# Fitting a minibinder to a SnoaL-like protein

A histidine on a β-strand stands out in this binding site, offering hydrogen bonds among largely aromatic and aliphatic neighbours. It belongs to the target, a SnoaL-like domain-containing protein from Gammaproteobacteria.

Target sequence: MKYRYLNACDEKQPEVVTNCFISGEVDINFGHIGQFNRREDFVAVFKDLGCHDHIVDMHHAQNPVFLELTNNTAKTKINLRFQSINTKDKLHVQLGGYYLDEFEKQRDGQWLISKSAFIINSVSMSDFSGEYSKVVYSGNCMPD

Starting binder: HKLTQAERVRRAMRRMARRVKRLWRKVRESGDDEELREELAEAMLELAAAIERFGSGVDLDFDD

Structure prediction before any mutation:
């Protein structure tokens, strides 16, 4: 459910990401950047900004809590630990926070995302272009 | 001609990245000015949130 979304983001699979959301109107809220009410609009941004080999991301979510649960709807809070390594621009981000998500049960029994918000608790950023920090391994797209 | 939502996000993230780069450079040059560090922290928080949601595929260019 949420884990499928997070894995698809890290694996750069925009079609899988799309299928994690309901096909109707969604509420993907991201502060002043705006609100997405169509999953396709959100995924188009993700495809443009997140689906590149030089971006090595890891979303780890744990400690899920149901805030509300009915036969057809759910509201959850889940903690996130996120790491992003951009091997082209030499930026390392470590971030902690949590998602406040809502889900709707589909006719086939799948729970899909209808609303998603992210709240930050902490951030650490490192510039690894100099001599004080190195990314030693980043899979298929190593830094220069 | 109206900007798509994707184009608006890309432009917003480029602005965030330029602000972080500028403030980070100023902090490195200033010898720990408290007000600049607070501005940098706010800029970094905003950029990090956007990176988590959308990815970092804008030109961030932190190389000197």
């Amino acid at each position: 459910m949420k884990y499928r979304y997070l894995n698809a983001c890290d694996e750069k699979q925009p079609e899988v990401v799309t299928n994690c959301f309901i096909s109707g109107e969604v509420d993907i809220n991201f502060g002043h950047i705006g609100q997405f009410n169509r999953r396709e609009d959100f995924v188009a941004v993700f495809k443009d900004l997140g689906c590149h080999d030089h971006i090595v991301d890891m979303h780890h979510a744990q400690n899920p809590v149901f805030l509300e649960l009915t036969n057809n709807t759910a509201k959850t809070k889940i903690n996130l630990r996120f790491q992003s390594i951009n091997t082209k621009d030499k930026l390392h981000v470590q971030l902690g926070g949590y998602y406040l998500d809502e889900f709707e049960k589909q006719r086939d029994g799948q729970w899909l995302i209808s609303k998603s918000a992210f709240i930050i608790n902490s951030v650490s950023m490192s510039d690894f272009s100099g001599e004080y920090s190195k990314v030693v391994y980043s899979g298929n797209c190593m830094p220069d | 001609h109206k900007l798509t939502q994707a184009e608006r996000v890309r432009r917003a993230m480029r602005r965030m990245a330029r602000r972080v780069k500028r403030l980070w450079r100023k902090v490195r040059e200033s010898g720990d000015d408290e007000e600049l560090r607070e501005e940098l922290a706010e800029a970094m928080l905003e950029l990090a949130a956007a990176i988590e949601r959308f990815g970092s595929g804008v030109d961030l260019d932190f190389d000197d």

The binder has 64 residues and meets the target with two helices and a C-terminal loop. All structures and binding effects described here come from computational prediction, not from measurement. Each mutant is made from the running best and compared with it. Residues belong to the binder unless marked as the target's.

## E52N/V58L/L60F

What comes of an amide in helix 2 and larger loop residues? The modelled interface holds about level, so the starting design stays. N52 keeps the glutamate's hydrogen bonds to target H59 and Y99 but packs only against target F82. F60 loses the leucine's contact with target L91, and position 58 remains marginal.

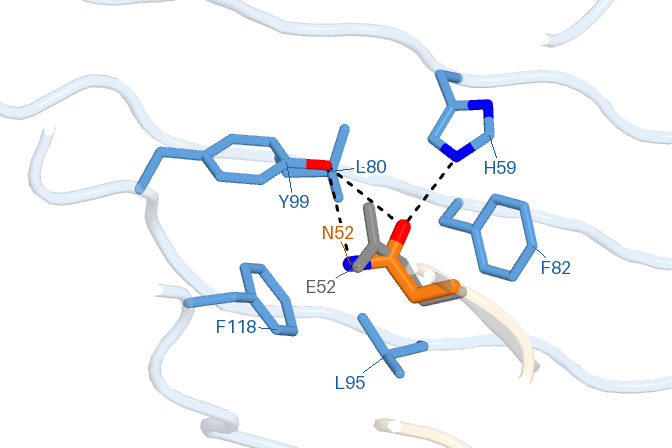
E52N beside target H59, F82 and Y99, with the old side chain gray, the new one orange and target residues blue. The close-ups each come from a single predicted structure, whose polar contacts are dashed; the text goes by what most predictions agree on, which may be fewer bonds.

## R53L/V58L/F62V

How do aliphatic replacements in helix 2 and the loop fare? The modelled interaction is essentially unchanged, and none is kept. L53 preserves the arginine's packing against target F30 and F42 without its hydrogen bond to target S116, suggesting the charge is dispensable. L58 reaches target L49, while V62 lets go of target L91.

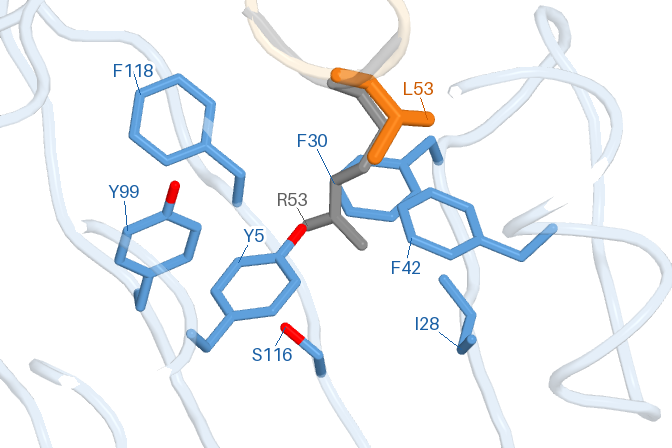
R53L with target F30, F42 and S116.

## L47F/L60I

What happens when two leucines are replaced? The modelled interface improves, and this mutant becomes the running best. On helix 2, F47 retains contact with target M125 and adds target L91, plausibly because a ring covers more of this hydrophobic strand surface. In the loop, I60 keeps a backbone hydrogen bond to target D89 but loses the leucine's packing. Neither change is tested alone.

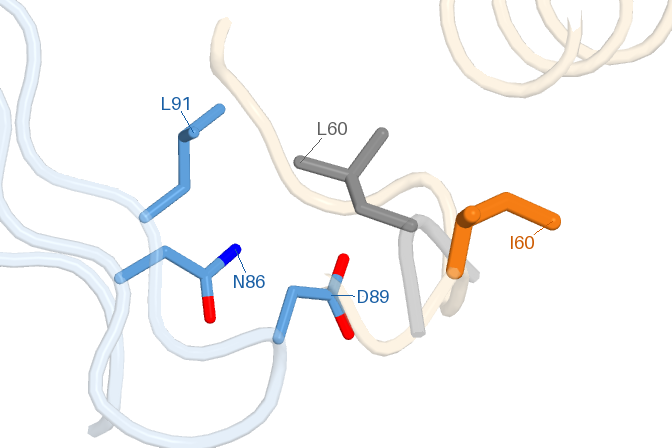
L60I near target N86, D89 and L91.

## F47I/F54S/F62L

What if three phenylalanines become smaller residues? The modelled interaction gets much weaker, with no reliable binding arrangement, and the changes are dropped. F54 had joined helix 2 to target F30, F36, F42, V45 and L49, a greasy patch that serine would cover poorly. The other two rings had touched target L91, so their loss may also matter.

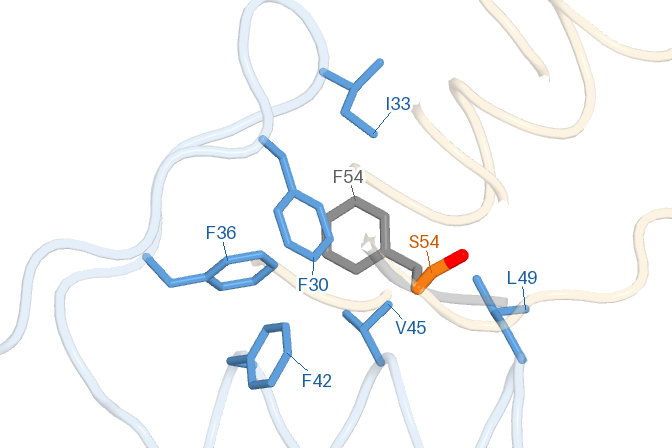
F54S among target F30, F36, F42, V45 and L49.

## M13A/A49G/S56N

Where does trimming both helices and enlarging a loop serine lead? The modelled interface deteriorates sharply, leaving the binder's placement uncertain and the running best unchanged. S56 had hydrogen-bonded to target N86 and the target L49 backbone, a geometry asparagine may not fit. M13A also removes a side chain that touched target L49, and glycine may loosen helix 2.

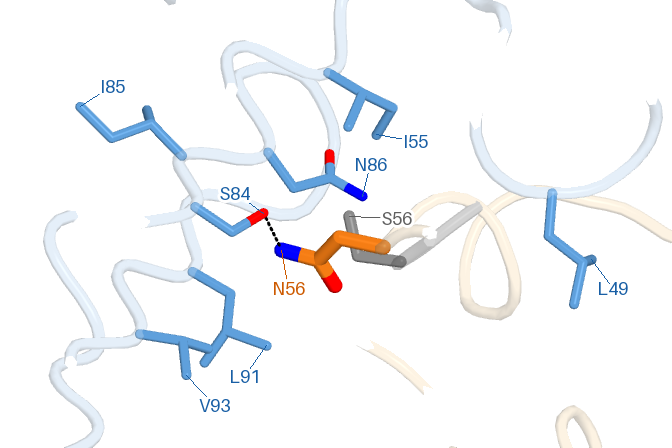
S56N beside target L49, S84 and N86.

## Q5P/R53Q/S56G

What do proline, glutamine and glycine bring here? The modelled interaction gets weaker, so the mutant is set aside. In helix 1, P5 trades target Q35 and F36 for target D41. Q53 hydrogen-bonds to the backbone of target F30 instead of target S116. G56 keeps a backbone bond to target N86 but loses the serine's other hydrogen bonds, possibly slackening the loop.

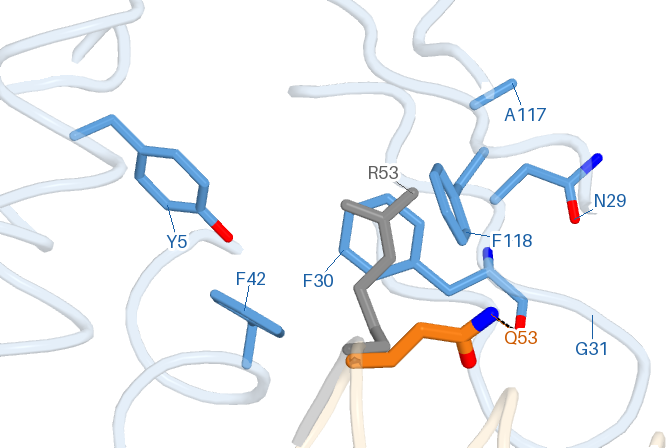
R53Q with target F30, F42 and F118.

## A49L/E52F/F62R

How does a more hydrophobic helix 2 combine with a loop arginine? The modelled interface deteriorates severely, and the mutant, which has no dependable pose, is discarded. Phenylalanine cannot reproduce the hydrogen bond from E52 to target Y99, and L49 may crowd a spot where alanine only grazed the target. F62R also removes the ring that lay against target L91.

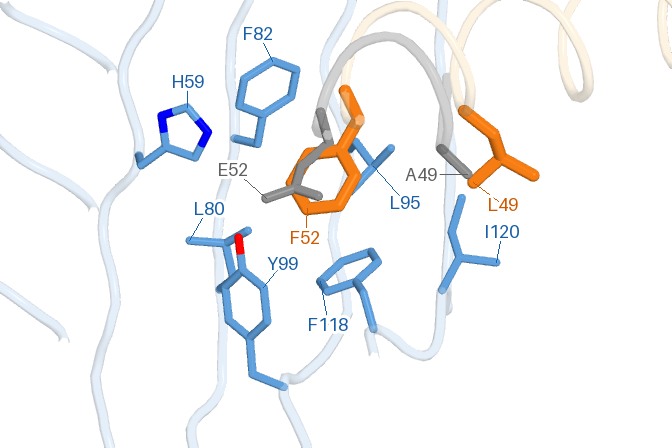
E52F and A49L near target H59, L95, Y99 and I120.

## M44L/A49W/G55F

What follows when small residues turn aromatic and a methionine becomes leucine? The modelled interaction gets far weaker, and nothing is carried forward. A49 and G55 had only brushed the target, while M44 rested on target M125. The rings may lack room, or the loop may need glycine's flexibility, but there is no trustworthy pose to check.

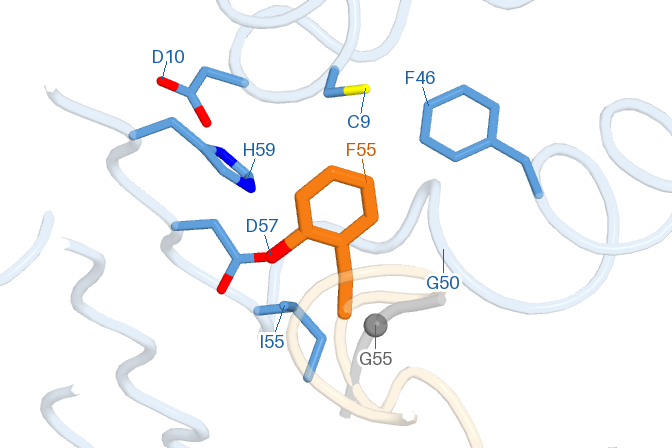
G55F with target F46, G50, I55 and H59.

## Q5R/R53K/S56A

What is the effect of two basic replacements and a loop alanine? The modelled interface deteriorates greatly, with no settled pose, and the running best stands. Alanine lacks the hydroxyl that S56 offered target N86. The hydrogen bonds from Q5 to target Q35 and from R53 to target S116 are also at risk, so the cause is unresolved.

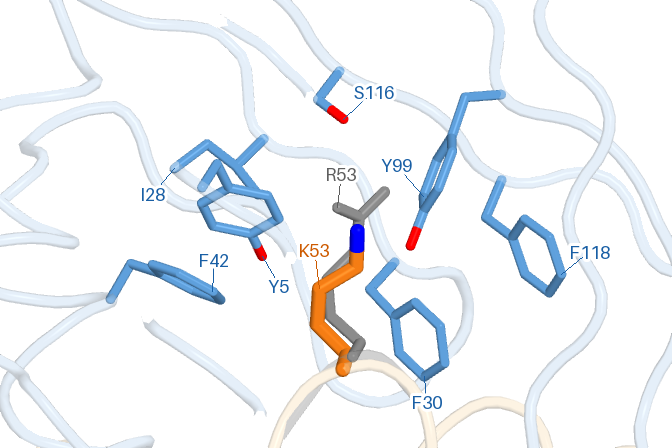
R53K near target F30, F42 and S116.

## I60N/D63Y

How does the design respond to changes confined to the loop? The modelled interaction gets weaker, and both are left behind. I60 had bonded to target D89 and D63 had touched target K90, whereas neither replacement holds a steady contact. Salt bridges from D59 to target K88 and D61 to target K90 also vanish, suggesting that the tail lifts away.

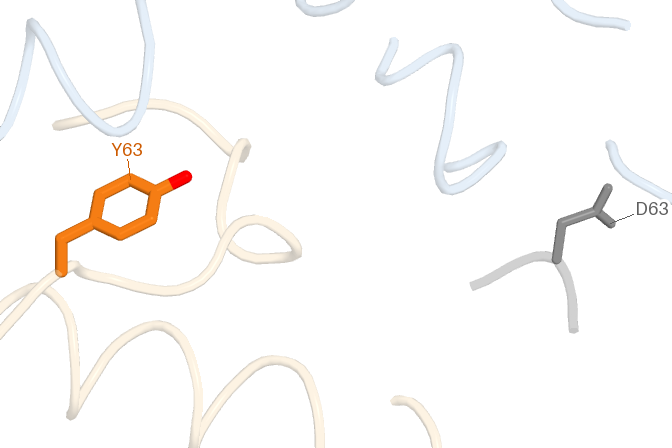
D63Y, with the old binder laid onto the new pose and no target residue close enough to draw.

## V20W/A48L/E52V

What do these hydrophobic replacements do across the helices? The modelled interface deteriorates drastically, no clear pose emerges, and the mutant is dropped. Valine has neither the reach of E52 nor a polar tip for target Y99. W20 and L48 add bulk near target M125 and V123, respectively, which could hold the helices off the strands.

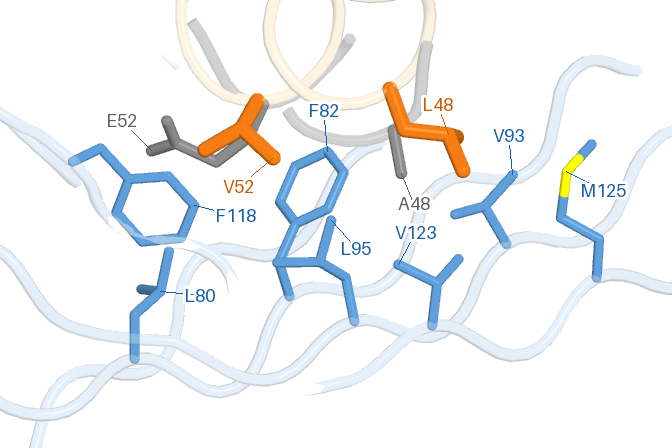
E52V and A48L with target F82, L95, F118 and V123.

## A6P/E52D/D61N

What about an early proline, a shorter acid and a loop amide? The modelled interaction gets stronger, and all three enter the running best. Where alanine made only glancing contact, P6 rests against target D41, A44 and V45, and a helix's first turn often tolerates proline. D52 hydrogen-bonds to target H59 and Y99 but packs less widely than glutamate, while N61 gives up the salt bridge to target K90. The proline is a plausible contributor, though not isolated.

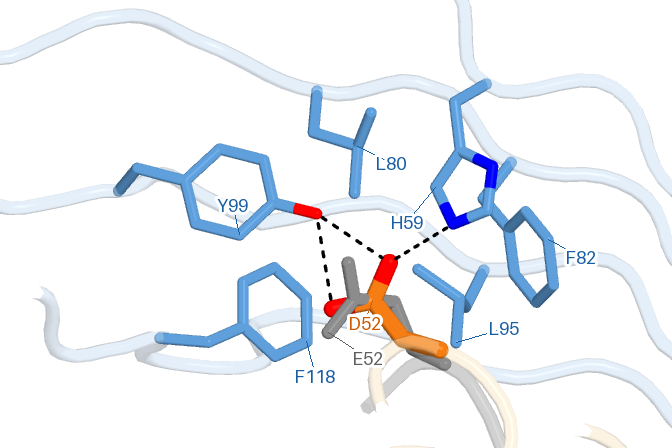
E52D among target H59, F82, Y99 and F118.

## P6R/A48K/D59N

How does a shift toward positive charge play out? The modelled interaction gets much weaker, with no credible pose, so the running best stays. Arginine replaces the proline that lay against the target helix, and lysine brings charge and bulk toward hydrophobic target V123. Neutral N59 cannot keep the aspartate's salt bridge to target K88.

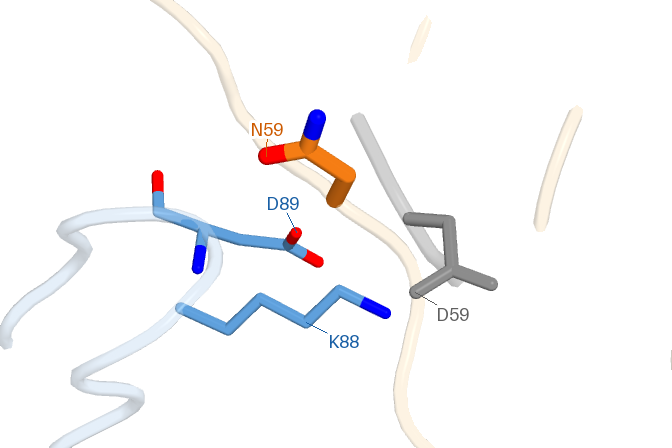
D59N near target K88 and D89, with the mutant laid onto the earlier design's pose.

## V58L/I60F/D63F

What does a greasier loop do? The modelled interface deteriorates steeply, the binder cannot be placed reliably, and the changes are discarded. D63 had touched target K90 and F128 and hydrogen-bonded to the target S129 backbone, while I60 bonded to target D89. L58 and F60 appeared earlier in a neutral mutant, which casts suspicion on F63, although the background differs.

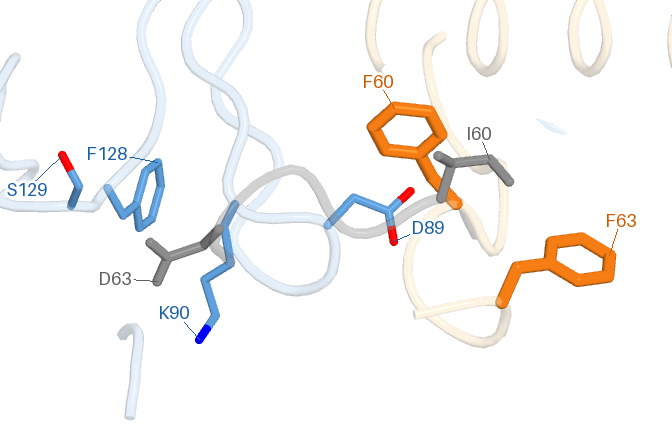
D63F and I60F near target D89, K90, F128 and S129, with the mutant laid onto the earlier design's pose.

## Q5P/L45M/D52E

What happens when glutamate returns alongside proline and methionine? The modelled interface improves, giving a new running best. E52 keeps hydrogen bonds to target H59 and Y99, and its longer chain regains target L80 and L95. P5 again exchanges target Q35 and F36 for target D41, while R8 gains a bond to the target I33 backbone. M45 keeps target V123 but loses target I120. Q5P has now accompanied both a gain and a loss, so its own effect is unclear.

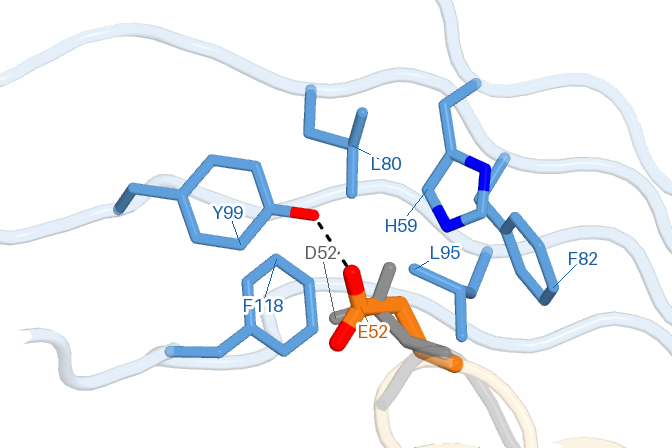
D52E with target H59, L80, L95 and Y99.

## P6T/M16A/F47S

How do two hydroxyl side chains and an alanine fare? The modelled interaction gets far weaker, with no convincing pose, and the mutant is not kept. Packing is probably lost at separate places: P6 had met target A44, V45 and D48, M16 had met target I33, and F47 had covered target L91 and M125.

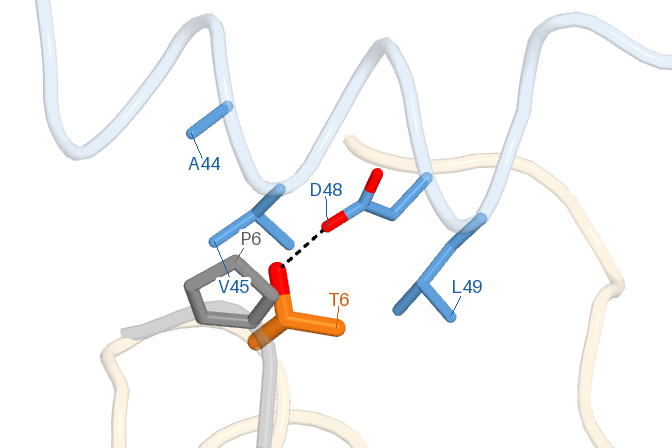
P6T beside target A44, V45, D48 and L49.

## R8P/F47L

What results from another proline in helix 1 and leucine's return to helix 2? The modelled interface deteriorates, so R8 and F47 stay. L47 touches target M125 but not target L91, mirroring the earlier change here. P8 loses the arginine's bond to the target I33 backbone and may distort the helix.

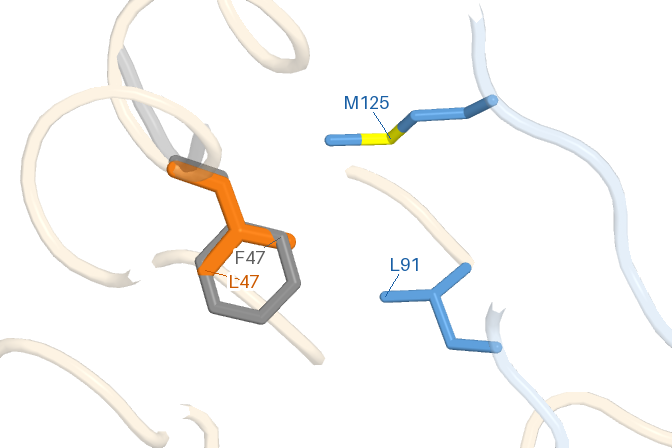
F47L next to target L91 and M125.

## R53V/D63N

What if two charged residues become neutral? The modelled interaction gets stronger, and both changes are carried forward. V53 gives up the hydrogen bond to target S116 but packs against target F118 as well as F30, and removes a positive charge near target K2. N63 keeps target K90 and adds packing on target F128 and a hydrogen bond to its backbone. Either change could explain the gain.

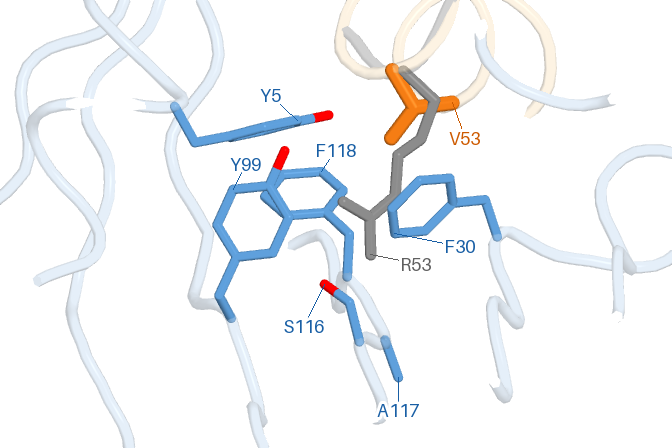
R53V with target F30, S116 and F118.

## The resulting design

The R53V/D63N mutant is the best overall. It differs from the start by Q5P/A6P/L45M/L47F/R53V/L60I/D61N/D63N, and its modelled interface is greatly improved and confidently predicted.

Final binder: HKLTPPERVRRAMRRMARRVKRLWRKVRESGDDEELREELAEAMMEFAAAIEVFGSGVDINFND

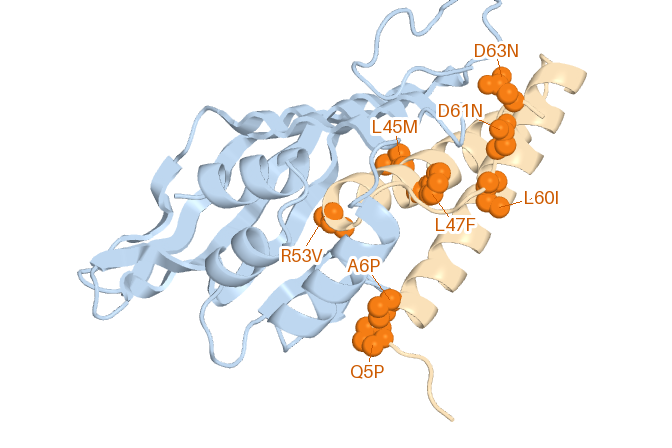
The whole final complex, with the target pale blue, the binder pale orange and side chains that differ from the start as orange spheres.

## What this target wants

Because the changes came in groups, preferences at single positions are inferences. The predictions favor a largely hydrophobic helix 2 with a polar tip at position 52 for target H59 and Y99. Glutamate packs most widely there, though aspartate and asparagine also make the hydrogen bonds. Around it they favor phenylalanine at 47 across target L91 and M125, phenylalanine at 54 against target F36, F42 and V45, and alanines at 48 and 49. Position 53 needs no charge, and valine suits its aromatic neighbours.

On helix 1, the models favor P6 against the target helix and M16 against target I33. R10 pairs with target D48 and W24 lies on target L91 and M125, though neither was varied. In the loop they favor G55, S56 for target N86, D59 for target K88, and a small polar residue at 63.

The predictions argue against hydrophobic residues at 52, bulk at 48, 49 or 55, small polar residues at 47 or 54, replacing S56, and aromatic rings at 63.